# Fitting a minibinder to a bacterial glycosyltransferase

A lysine, the lone charge in a helical stretch rich in methionine, leucine and tyrosine, marked the binding site on the bacterial enzyme N,N'-diacetylbacillosaminyl-diphospho-undecaprenol alpha-1,3-N-acetylgalactosaminyltransferase. A 70-residue minibinder was modelled against this site. All structures and binding effects described here were computed, and none was measured.

Target sequence: MNRPKLLYFVTEDWYFCSHRLPLALAAQDAGYDVAVVTHVNEHGEIIRQAGIRLIPFNLSRRGMNLVSELAMFGQLIKLYNNERPDLVHHVAMKPVLYGSLAARLAGVPRVVNALAGLGYIFTSDQWRARFLRPFIRNAFRGLLNSSRSRLILQNDDDRAMFIDKGIILSDERIRLIRGSGVDSAVFLPMPETKGIPLVMLASRMLWDKGIKEFVEAAKQIRDRGIEVRFVLVGDTDPHNPSAIPNEQLIAWHKEGVIEWWGRHDDMPSVFEQSHIVCLPSYREGLPKVLLEAASCSRPIVTTDTPGCREVVRHEENGLLVPVRSTIALTNALQLLIENPELRKKMGAKGREIAVSKFAVEKIVAETLAVYRELIG

Starting binder sequence: MKNDDEEDIDKKFKKKFFELDKQFFELMKKFYKEYKKNGNKEKYKKIMKLLFIAYLFQFVDLYEDFYGEE

Predicted complex (target, then binder):
């Protein structure tokens, strides 16, 4: 096989650029003929200029029409038949499910699937979820245990759950690769800016990022007479069911309880301005923003979830608080706001963790090793 | 300890879920009528398997959209 054909399937072009482009370029350097199947919006030219063949494919939020979904699935099978990839790499739930089934039907010989977890369908108490769960489990089992496949997971808790729920039949099909990595040469440690401390939450503006708790904590700390700035960085996502309306973000900004900065592309500059990075999410796979914050030597306050625990060691590089606990979040933030020496110590520890465990080069090398296991 | 925002998400989820079920049943009826016209049992079985799998995938996707990460 002179140049094995590697096909990435990811939902959005911006995600491919932000999380997977270094891997794709490294795969090209390693001798793979690389293409990406993704929805193209504003990042298509960046992908083409990087020398990666781009195959536009719309997998977006039109899924509430089963007819169009069946047509889309048929187009995916045709795409895999025409491309005849030697290896496909699917990222996230929808590409994993549709891509793995299409790969089976099209006879694609090798599959790498990357998931952030099992999904809520396996933990929900709703009767419909419980009724459909056995069928969904069998589908996952059939798709994820095919010969010459690997499942990439991001933490040990998810690995244990996939095995305990009977989704993965052999531990040897799982590879732990902790996120997409961080470029520690881009996200550099910087001295704290002098002045009023700034607590930064950078994410999509979604309720499940714990923004309600963040705003409530800001109000409580203001009521305690502590001088501090609370900042939200990012835009809402109107297609997400958990999206915070623009009107709410504008109202909080006008009230003065928080500052809403909108989307920023120069995140190192954003971290330079911050003293504390906060992500009180209800659930995360492995949050890239926390890796970036750690790399910039910023202490972190986040929730005690499997994904966040991979980046934050409690009382070492940050503080872990219970999900949905405004009072615990408030107390953790106030501790760091009032203790600059503690922030400096935790920030330095965060940089050590980011460089030693999460460097993008390490993550890329680990992923390429999975490809070599399958290609030979 | 649900709040008003979580309750609104659950209501939107239930509405979307009902819409998915309605489409599934309508397609089941359509493919059954086509089978009765052409008598091709093997094609009918294949189409119904794909429809059920698509329904399952959409149910998973709907859960992830409303309650999932990233």
């Amino acid at each position: 096989m002179n140049r094995p054909k590697l096909l990435y399937f990811v939902t959005e072009d911006w995600y491919f650029c932000s999380h997977r482009l270094p891997l794709a370029l490294a795969a090209q350097d390693a001798g793979y003929d690389v293409a990406v199947v993704t929805h193209v919006n504003e990042h298509g030219e960046i992908i083409r200029q990087a020398g990666i063949r781009l195959i536009p494919f719309n997998l977006s939020r039109r899924g509430m029409n089963l007819v169009s979904e069946l047509a889309m699935f048929g187009q995916l099978i045709k795409l895999y038949n025409n491309e005849r990839p030697d290896l496909v790499h699917h990222v996230a739930m929808k590409p994993v499910l549709y891509g793995s089934l299409a790969a089976r039907l099209a006879g694609v010989p090798r599959v790498v699937n990357a998931l952030a977890g099992l999904g809520y369908i396996f933990t929900s108490d709703q009767w419909r979820a419980r009724f459909l769960r056995p069928f969904i489990r069998n589908a996952f089992r059939g798709l994820l245990n095919s010969s010459r496949s690997r499942l990439i997971l991001q933490n040990d808790d998810d690995r244990a759950m996939f095995i305990d729920k009977g989704i993965i039949l052999s531990d040897e099909r799982i590879r732990l690769i902790r996120g997409s990595g961080v470029d520690s040469a881009v996200f550099l440690p910087m001295p704290e800016t002098k002045g009023i401390p700034l607590v930064m939450l950078a994410s999509r503006m979604l309720w499940d990022k714990g923004i309600k708790e963040f705003v409530e904590a800001a109000k409580q700390i203001r009521d305690r007479g502590i001088e501090v700035r609370f900042v939200l960085v990012g835009d809402t996502d109107p297609h997400n069911p958990s999206a915070i309306p623009n009107e709410q973000l504008i109202a909080w900004h006008k009230e003065g309880v928080i500052e809403w900065w909108g989307r920023h592309d120069d995140m190192p500059s954003v971290f330079e301005q911050s003293h504390i990075v906060c992500l009180p999410s209800y659930r995360e796979g492995l949050p890239k923003v926390l890796l970036e914050a750690a790399s910039c030597s910023r202490p972190i306050v986040t929730t005690d979830t499997p994904g966040c625990r991979e980046v934050v060691r409690h009382e070492e590089n940050g503080l872990l608080v219970p999900v949905r606990s405004t009072i615990a979040l408030t107390n953790a933030l106030q501790l760091l706001i009032e203790n600059p020496e503690l922030r400096k110590k935790m920030g330095a520890k965060g940089r050590e963790i980011a460089v030693s465990k999460f460097a993008v080069e390490k993550i890329v090398a680990e992923t390429l090793a999975v490809y070599r296991e399958l290609i030979g | 300890m649900k709040n008003d925002d979580e309750e609104d998400i659950d209501k939107k989820f239930k509405k979307k879920f009902f819409e998915l079920d309605k489409q599934f049943f309508e397609l089941m009826k359509k493919f059954y009528k086509e089978y009765k016209k052409n008598g091709n049992k093997e094609k009918y079985k294949k189409i119904m398997k794909l429809l059920f799998i698509a329904y399952l995938f959409q149910f998973v996707d709907l859960y992830e959209d409303f309650y999932g990460e990233e």

That lysine, target Lys94, formed a salt bridge with Asp61 in the binder's second helix. Nearby, binder Phe57, Phe59 and Val60 lay against hydrophobic target side chains, while the first helix covered target Leu66. Each variant was made from and compared with the baseline, the best design up to that point. All substitutions refer to the binder.

## Variant 1

Together, p.Lys16Arg and p.Phe24Leu were predicted to be neutral. In the first helix, Lys16 had only grazed target Met64, whereas arginine hydrogen-bonded to the backbone of target Arg62. Leucine at 24 still rested on target Leu66, suggesting that this contact did not require a ring. The starting design remained the baseline.

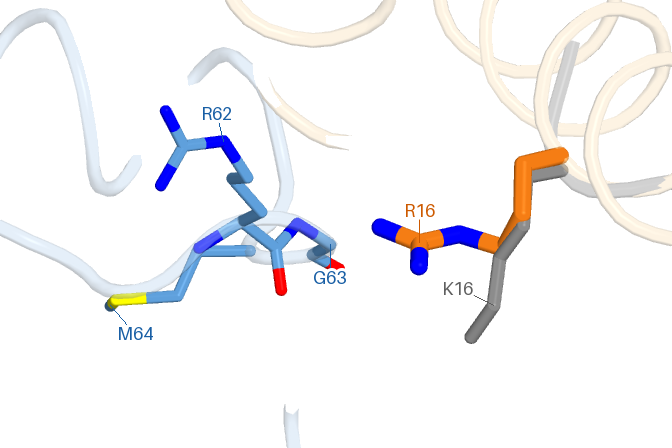
The p.Lys16Arg site near target Arg62, Gly63 and Met64, with the old side chain gray, the new one orange and target residues blue. Dashes in these pictures mark polar contacts in a single prediction; only those that persist from model to model count as bonds in the text.

## Variant 2

The substitution p.Glu64Val was expected to enhance affinity. In the second helix, glutamate had hydrogen-bonded to the backbone of target Tyr120; valine packed against target Met93 instead. A small hydrophobic group probably suited this spot better than a carboxylate, which is costly to strip of water. Although some neighbouring contacts lapsed, this variant became the baseline.

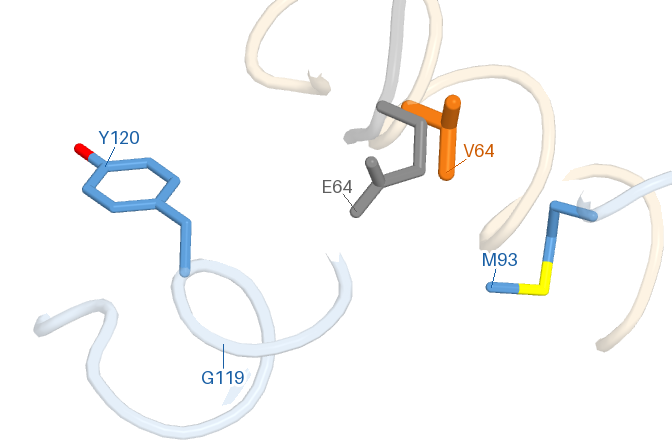
The p.Glu64Val site with target Met93, Gly119 and Tyr120.

## Variant 3

Combining p.Leu56Lys with p.Tyr67Ala was predicted to be deleterious. Lysine abandoned the leucine's contact with target Phe135. Alanine kept a backbone hydrogen bond to target Arg283 but lost the tyrosine's packing on target Tyr120 and its hydrogen bond to target Gln126. The binder also shifted. Either loss of hydrophobic surface in the second helix could have been responsible, and neither substitution was kept.

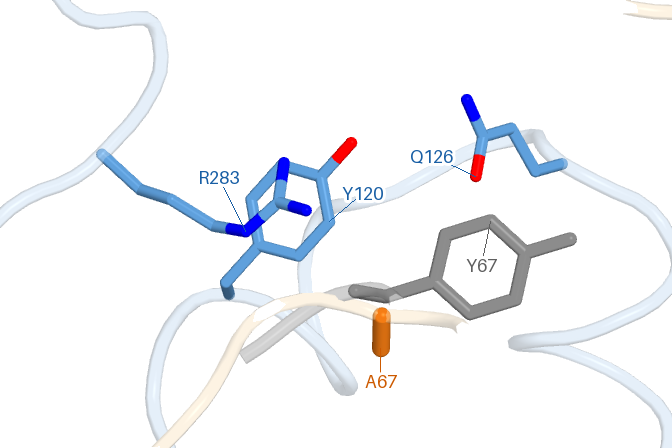
The p.Tyr67Ala site with target Tyr120, Gln126 and Arg283.

## Variant 4

The pair p.Ile53Tyr and p.Leu56Trp was expected to reduce affinity sharply. Ile53 had brushed target Leu101, and tyrosine found no stable partner. Tryptophan extended the contact at 56 from target Phe135 to Phe131 and Leu132, but binder Phe52 and Tyr55 lost their hold on that same patch. The added bulk may have crowded out these neighbours, though the two substitutions were not separated. The baseline stood.

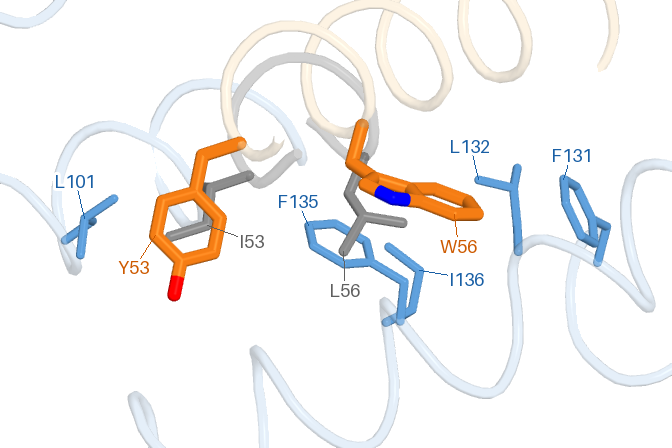
The p.Leu56Trp and p.Ile53Tyr sites with target Leu101, Phe131, Leu132, Phe135 and Ile136.

## Variant 5

On its own, p.Phe24Tyr was predicted to be deleterious, and it was discarded. Both rings packed on target Leu66, while the distant bond between binder Tyr67 and target Gln126 disappeared. The contacts offered no clear explanation. Given the earlier tolerance of leucine, a polar hydroxyl may have been unwelcome here.

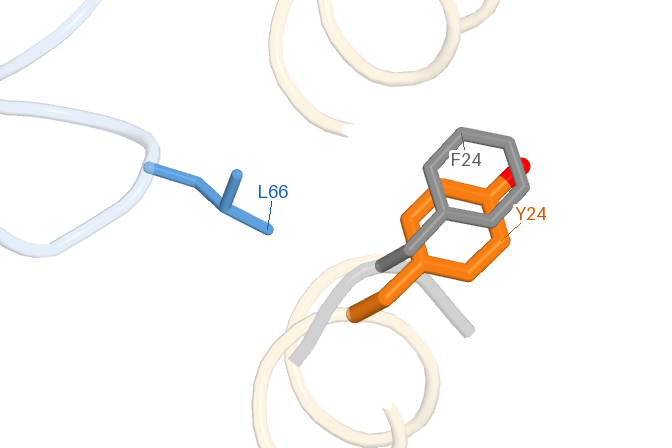
The p.Phe24Tyr site beside target Leu66.

## Variant 6

No appreciable change in affinity was expected from p.Leu50Ile. Isoleucine packed against target Leu70, which leucine had scarcely reached. Exchanging similar hydrophobic side chains at this peripheral position in the second helix apparently mattered little, and the baseline was retained.

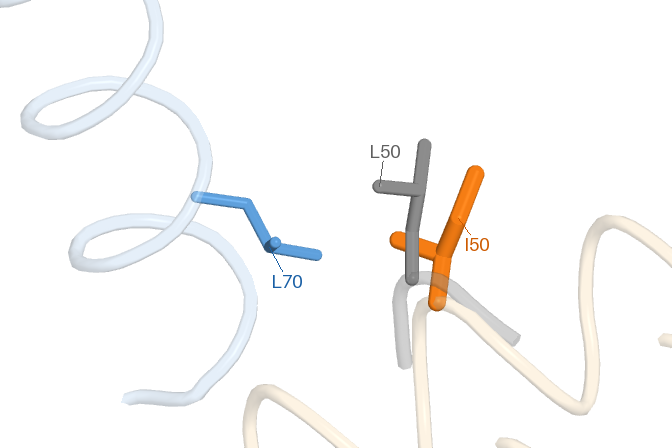
The p.Leu50Ile site beside target Leu70.

## Variant 7

Introducing p.Asp21Leu with p.Glu69Met was predicted to be strongly deleterious. Leucine forfeited the salt bridge from Asp21 to target Arg128. In the binder's tail, methionine still touched target Gly117, Arg283 and Glu284 but lost the glutamate's hydrogen bonds to the backbones of target Gly117 and Gly285. The binder shifted, and its first helix lost some packing. Removing polar anchors plausibly caused this, though neither was tested alone. The pair was dropped.

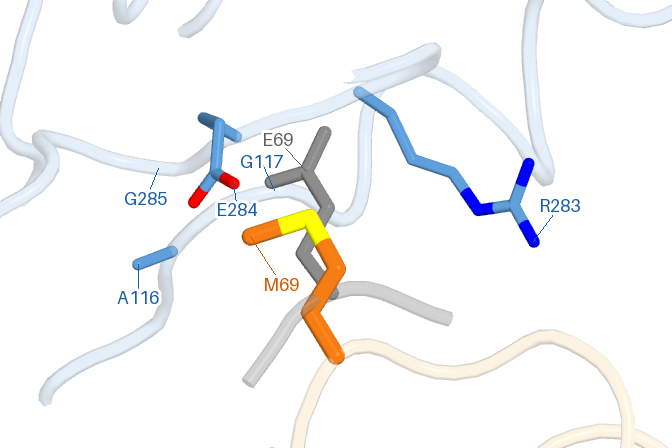
The p.Glu69Met site with target Ala116, Gly117, Arg283, Glu284 and Gly285.

## Variant 8

With p.Leu20Asp and p.Val60Trp, affinity was expected to fall steeply, and the variant was set aside. Leu20 had rested on target Leu66, and Val60 had nestled among target Met93, Leu97 and Ile136. No reliable binding arrangement emerged, so the new contacts were unknown. A charge against leucine or an oversized ring in a snug hydrophobic site could each have disrupted the interface.

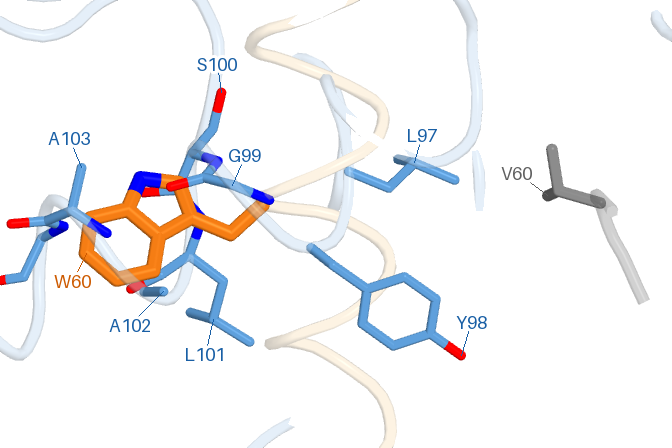
The p.Val60Trp site, with the variant laid onto the earlier design's pose, near target Leu97, Tyr98 and Leu101.

## Variant 9

The substitution p.Gln23Trp was expected to reduce affinity. Glutamine had packed on target Asn65 and Leu66 and hydrogen-bonded to the latter's backbone. Tryptophan bonded to the backbone of target Met64 and packed on Met64 and Leu66. However, binder Leu20 and Phe24 lost target Leu66, and binder Leu27 lost target Val67. Despite gains elsewhere, the large ring seemed to disturb the first helix's fit, so glutamine stayed.

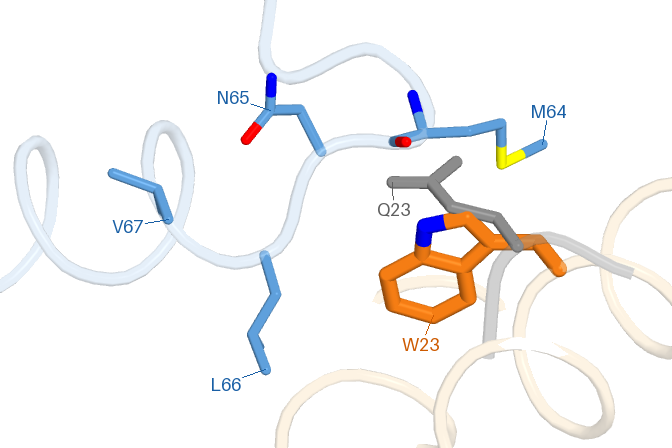
The p.Gln23Trp site with target Met64, Asn65, Leu66 and Val67.

## Variant 10

Jointly, p.Asp65Arg and p.Glu69Pro were predicted to be beneficial. At the end of the second helix, arginine replaced a salt bridge to target Arg62 with a hydrogen bond to its backbone. Proline gave up the glutamate's hydrogen bonds but kept its packing on target Gly117 and Arg283 through Gly285, adding target Ala116 and Tyr120. Binder Gly68 also gained a backbone bond to target Arg283.

Proline may have steadied the tail in a way that flexible methionine could not, but neither substitution could be credited alone. Both entered the baseline.

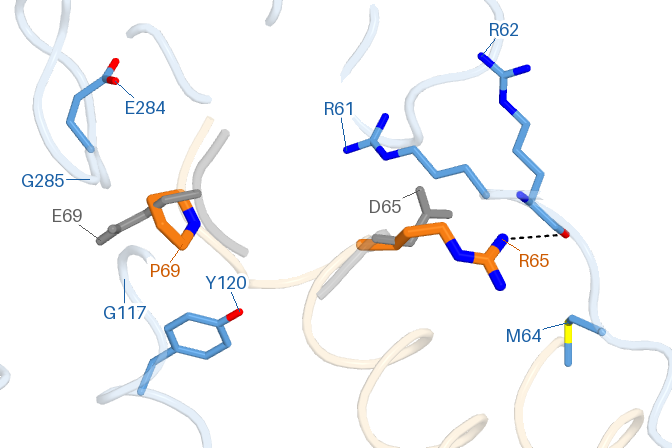
The p.Glu69Pro and p.Asp65Arg sites with target Arg62, Gly117, Tyr120, Glu284 and Gly285.

## Variant 11

The conservative substitution p.Tyr67Phe was expected to reduce affinity. Phenylalanine preserved both the packing on target Tyr120 and the backbone bond to target Arg283. Nearby, binder Arg65 lost target Arg62, and binder Gly68 lost its bond to target Arg283. Neutral variants also shed these contacts, so the hydroxyl's apparent value remained unexplained. Tyrosine was kept.

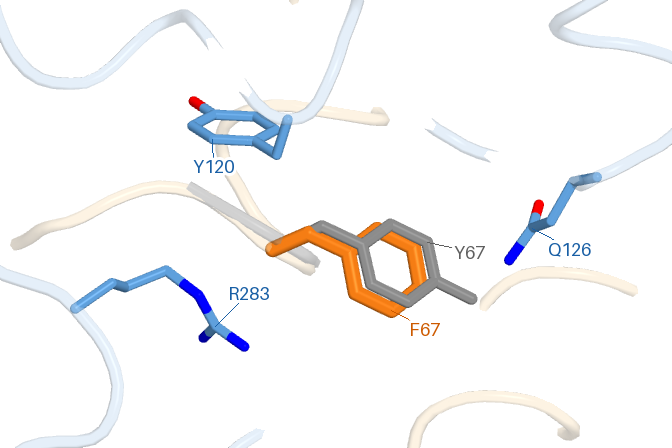
The p.Tyr67Phe site with target Tyr120, Gln126 and Arg283.

## Variant 12

The combination of p.Asp5Pro and p.Lys16Glu was predicted to be neutral. Near the start of the first helix, Asp5 had skimmed target Lys212, whereas proline packed on target Trp207. Glutamate at 16 traded a glancing contact with target Met64 for a salt bridge to target Arg62. Small losses elsewhere may have offset these gains, and the baseline was unchanged.

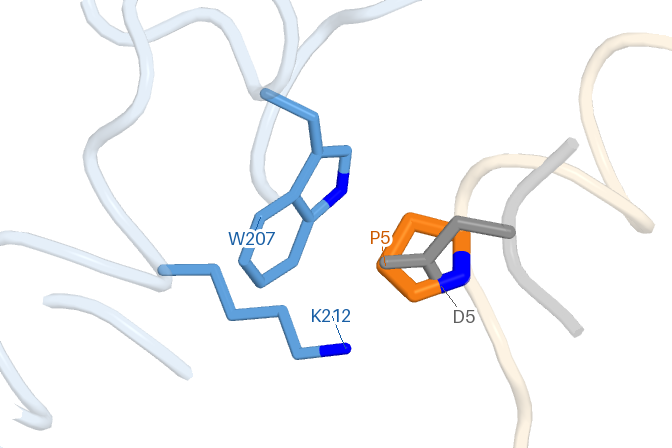
The p.Asp5Pro site with target Trp207 and Lys212.

## Variant 13

Affinity was expected to stay about the same with p.Glu70His. The terminal glutamate had formed a salt bridge with target Arg204. Histidine lost it but bonded through its backbone to target Arg204 and Lys209, added a hydrogen bond to target Asp208, and kept contact with target Leu206 and Asn240. This mixed-charge patch apparently accepted either polar side chain. The substitution was not adopted.

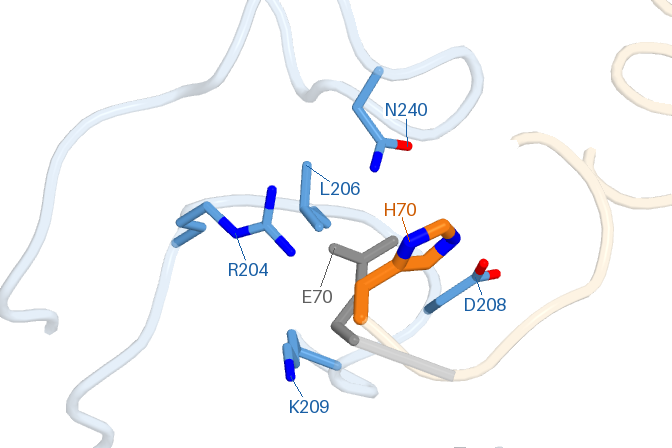
The p.Glu70His site with target Arg204, Leu206, Asp208, Lys209 and Asn240.

## Variant 14

Tested alone, p.Lys16Glu was predicted to be neutral and was not carried forward. Like lysine, glutamate only grazed target Met64, and the salt bridge of variant 12 did not recur. Tolerance of either charge suggested that position 16 contributed little.

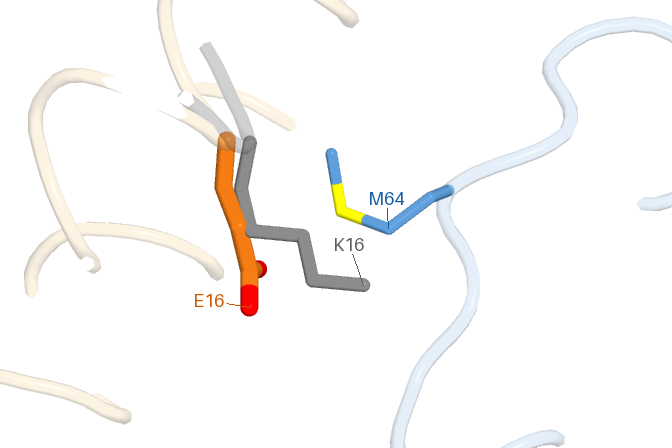
The p.Lys16Glu site beside target Met64.

## Variant 15

Pairing p.Leu50Gln with p.Tyr63Arg was expected to leave affinity essentially unchanged. Glutamine remained at the fringe of target Leu70. Tyr63 had packed on target Tyr120, Ile121 and Ser124, hydrogen-bonding to the serine. Arginine kept the packing on Ile121 and Ser124 and bonded instead to target Thr123 and the Tyr120 backbone. Its long stem and polar tip plausibly stood in for tyrosine's ring and hydroxyl. The baseline held.

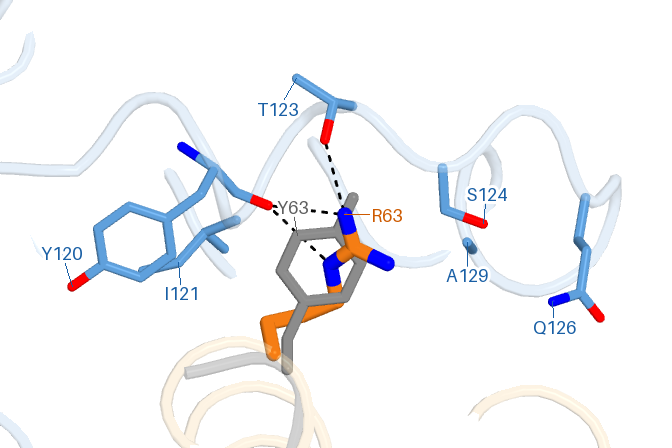
The p.Tyr63Arg site with target Tyr120, Ile121, Thr123 and Ser124.

## The final design

The best design was variant 10, carrying p.Glu64Val, p.Asp65Arg and p.Glu69Pro. Its interface was modelled with confidence, and its predicted affinity was far greater than that of the starting design.

Final binder sequence: MKNDDEEDIDKKFKKKFFELDKQFFELMKKFYKEYKKNGNKEKYKKIMKLLFIAYLFQFVDLYVRFYGPE

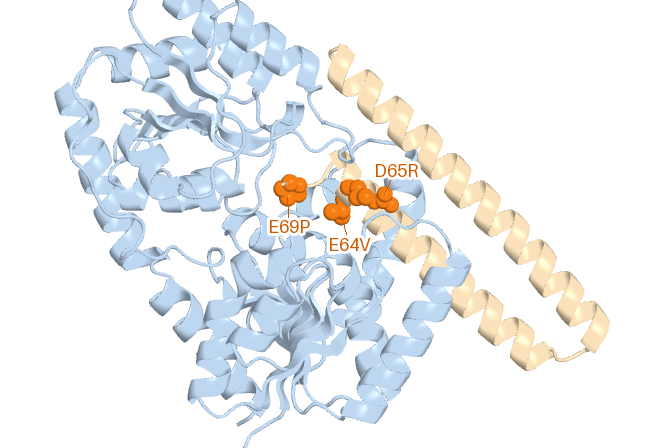
The final complex, with the target pale blue, the binder pale orange and side chains differing from the start as orange spheres.

## What the predictions favored

The modelled interface centred on hydrophobic side chains in the binder's second helix. Leu56, Phe57, Phe59 and Val60 covered the target surface around Leu97, Phe135 and Ile136, while binder Asp61 paired with target Lys94. Of these, 57, 59 and 61 were never varied. At binder position 64, the predictions favored small, nonpolar valine against target Met93.

In the first helix, nonpolar residues at 20, 24 and 27, together with glutamine at 23, held target Leu66. Toward the binder's tail, the predictions favored tyrosine at 67 against target Tyr120, and arginine at 65 combined with proline at 69. Binder positions 5, 16, 50, 63 and 70 tolerated the alternatives tried.

The clearest things to avoid were tryptophan at binder position 23, an added hydroxyl at 24 and a missing one at 67. Paired substitutions also cautioned against charge at 20 or 56, large rings at 53, 56 or 60, and losing the acid at 21. Throughout, an extra contact was no guarantee of higher predicted affinity, particularly when neighbouring residues lost theirs.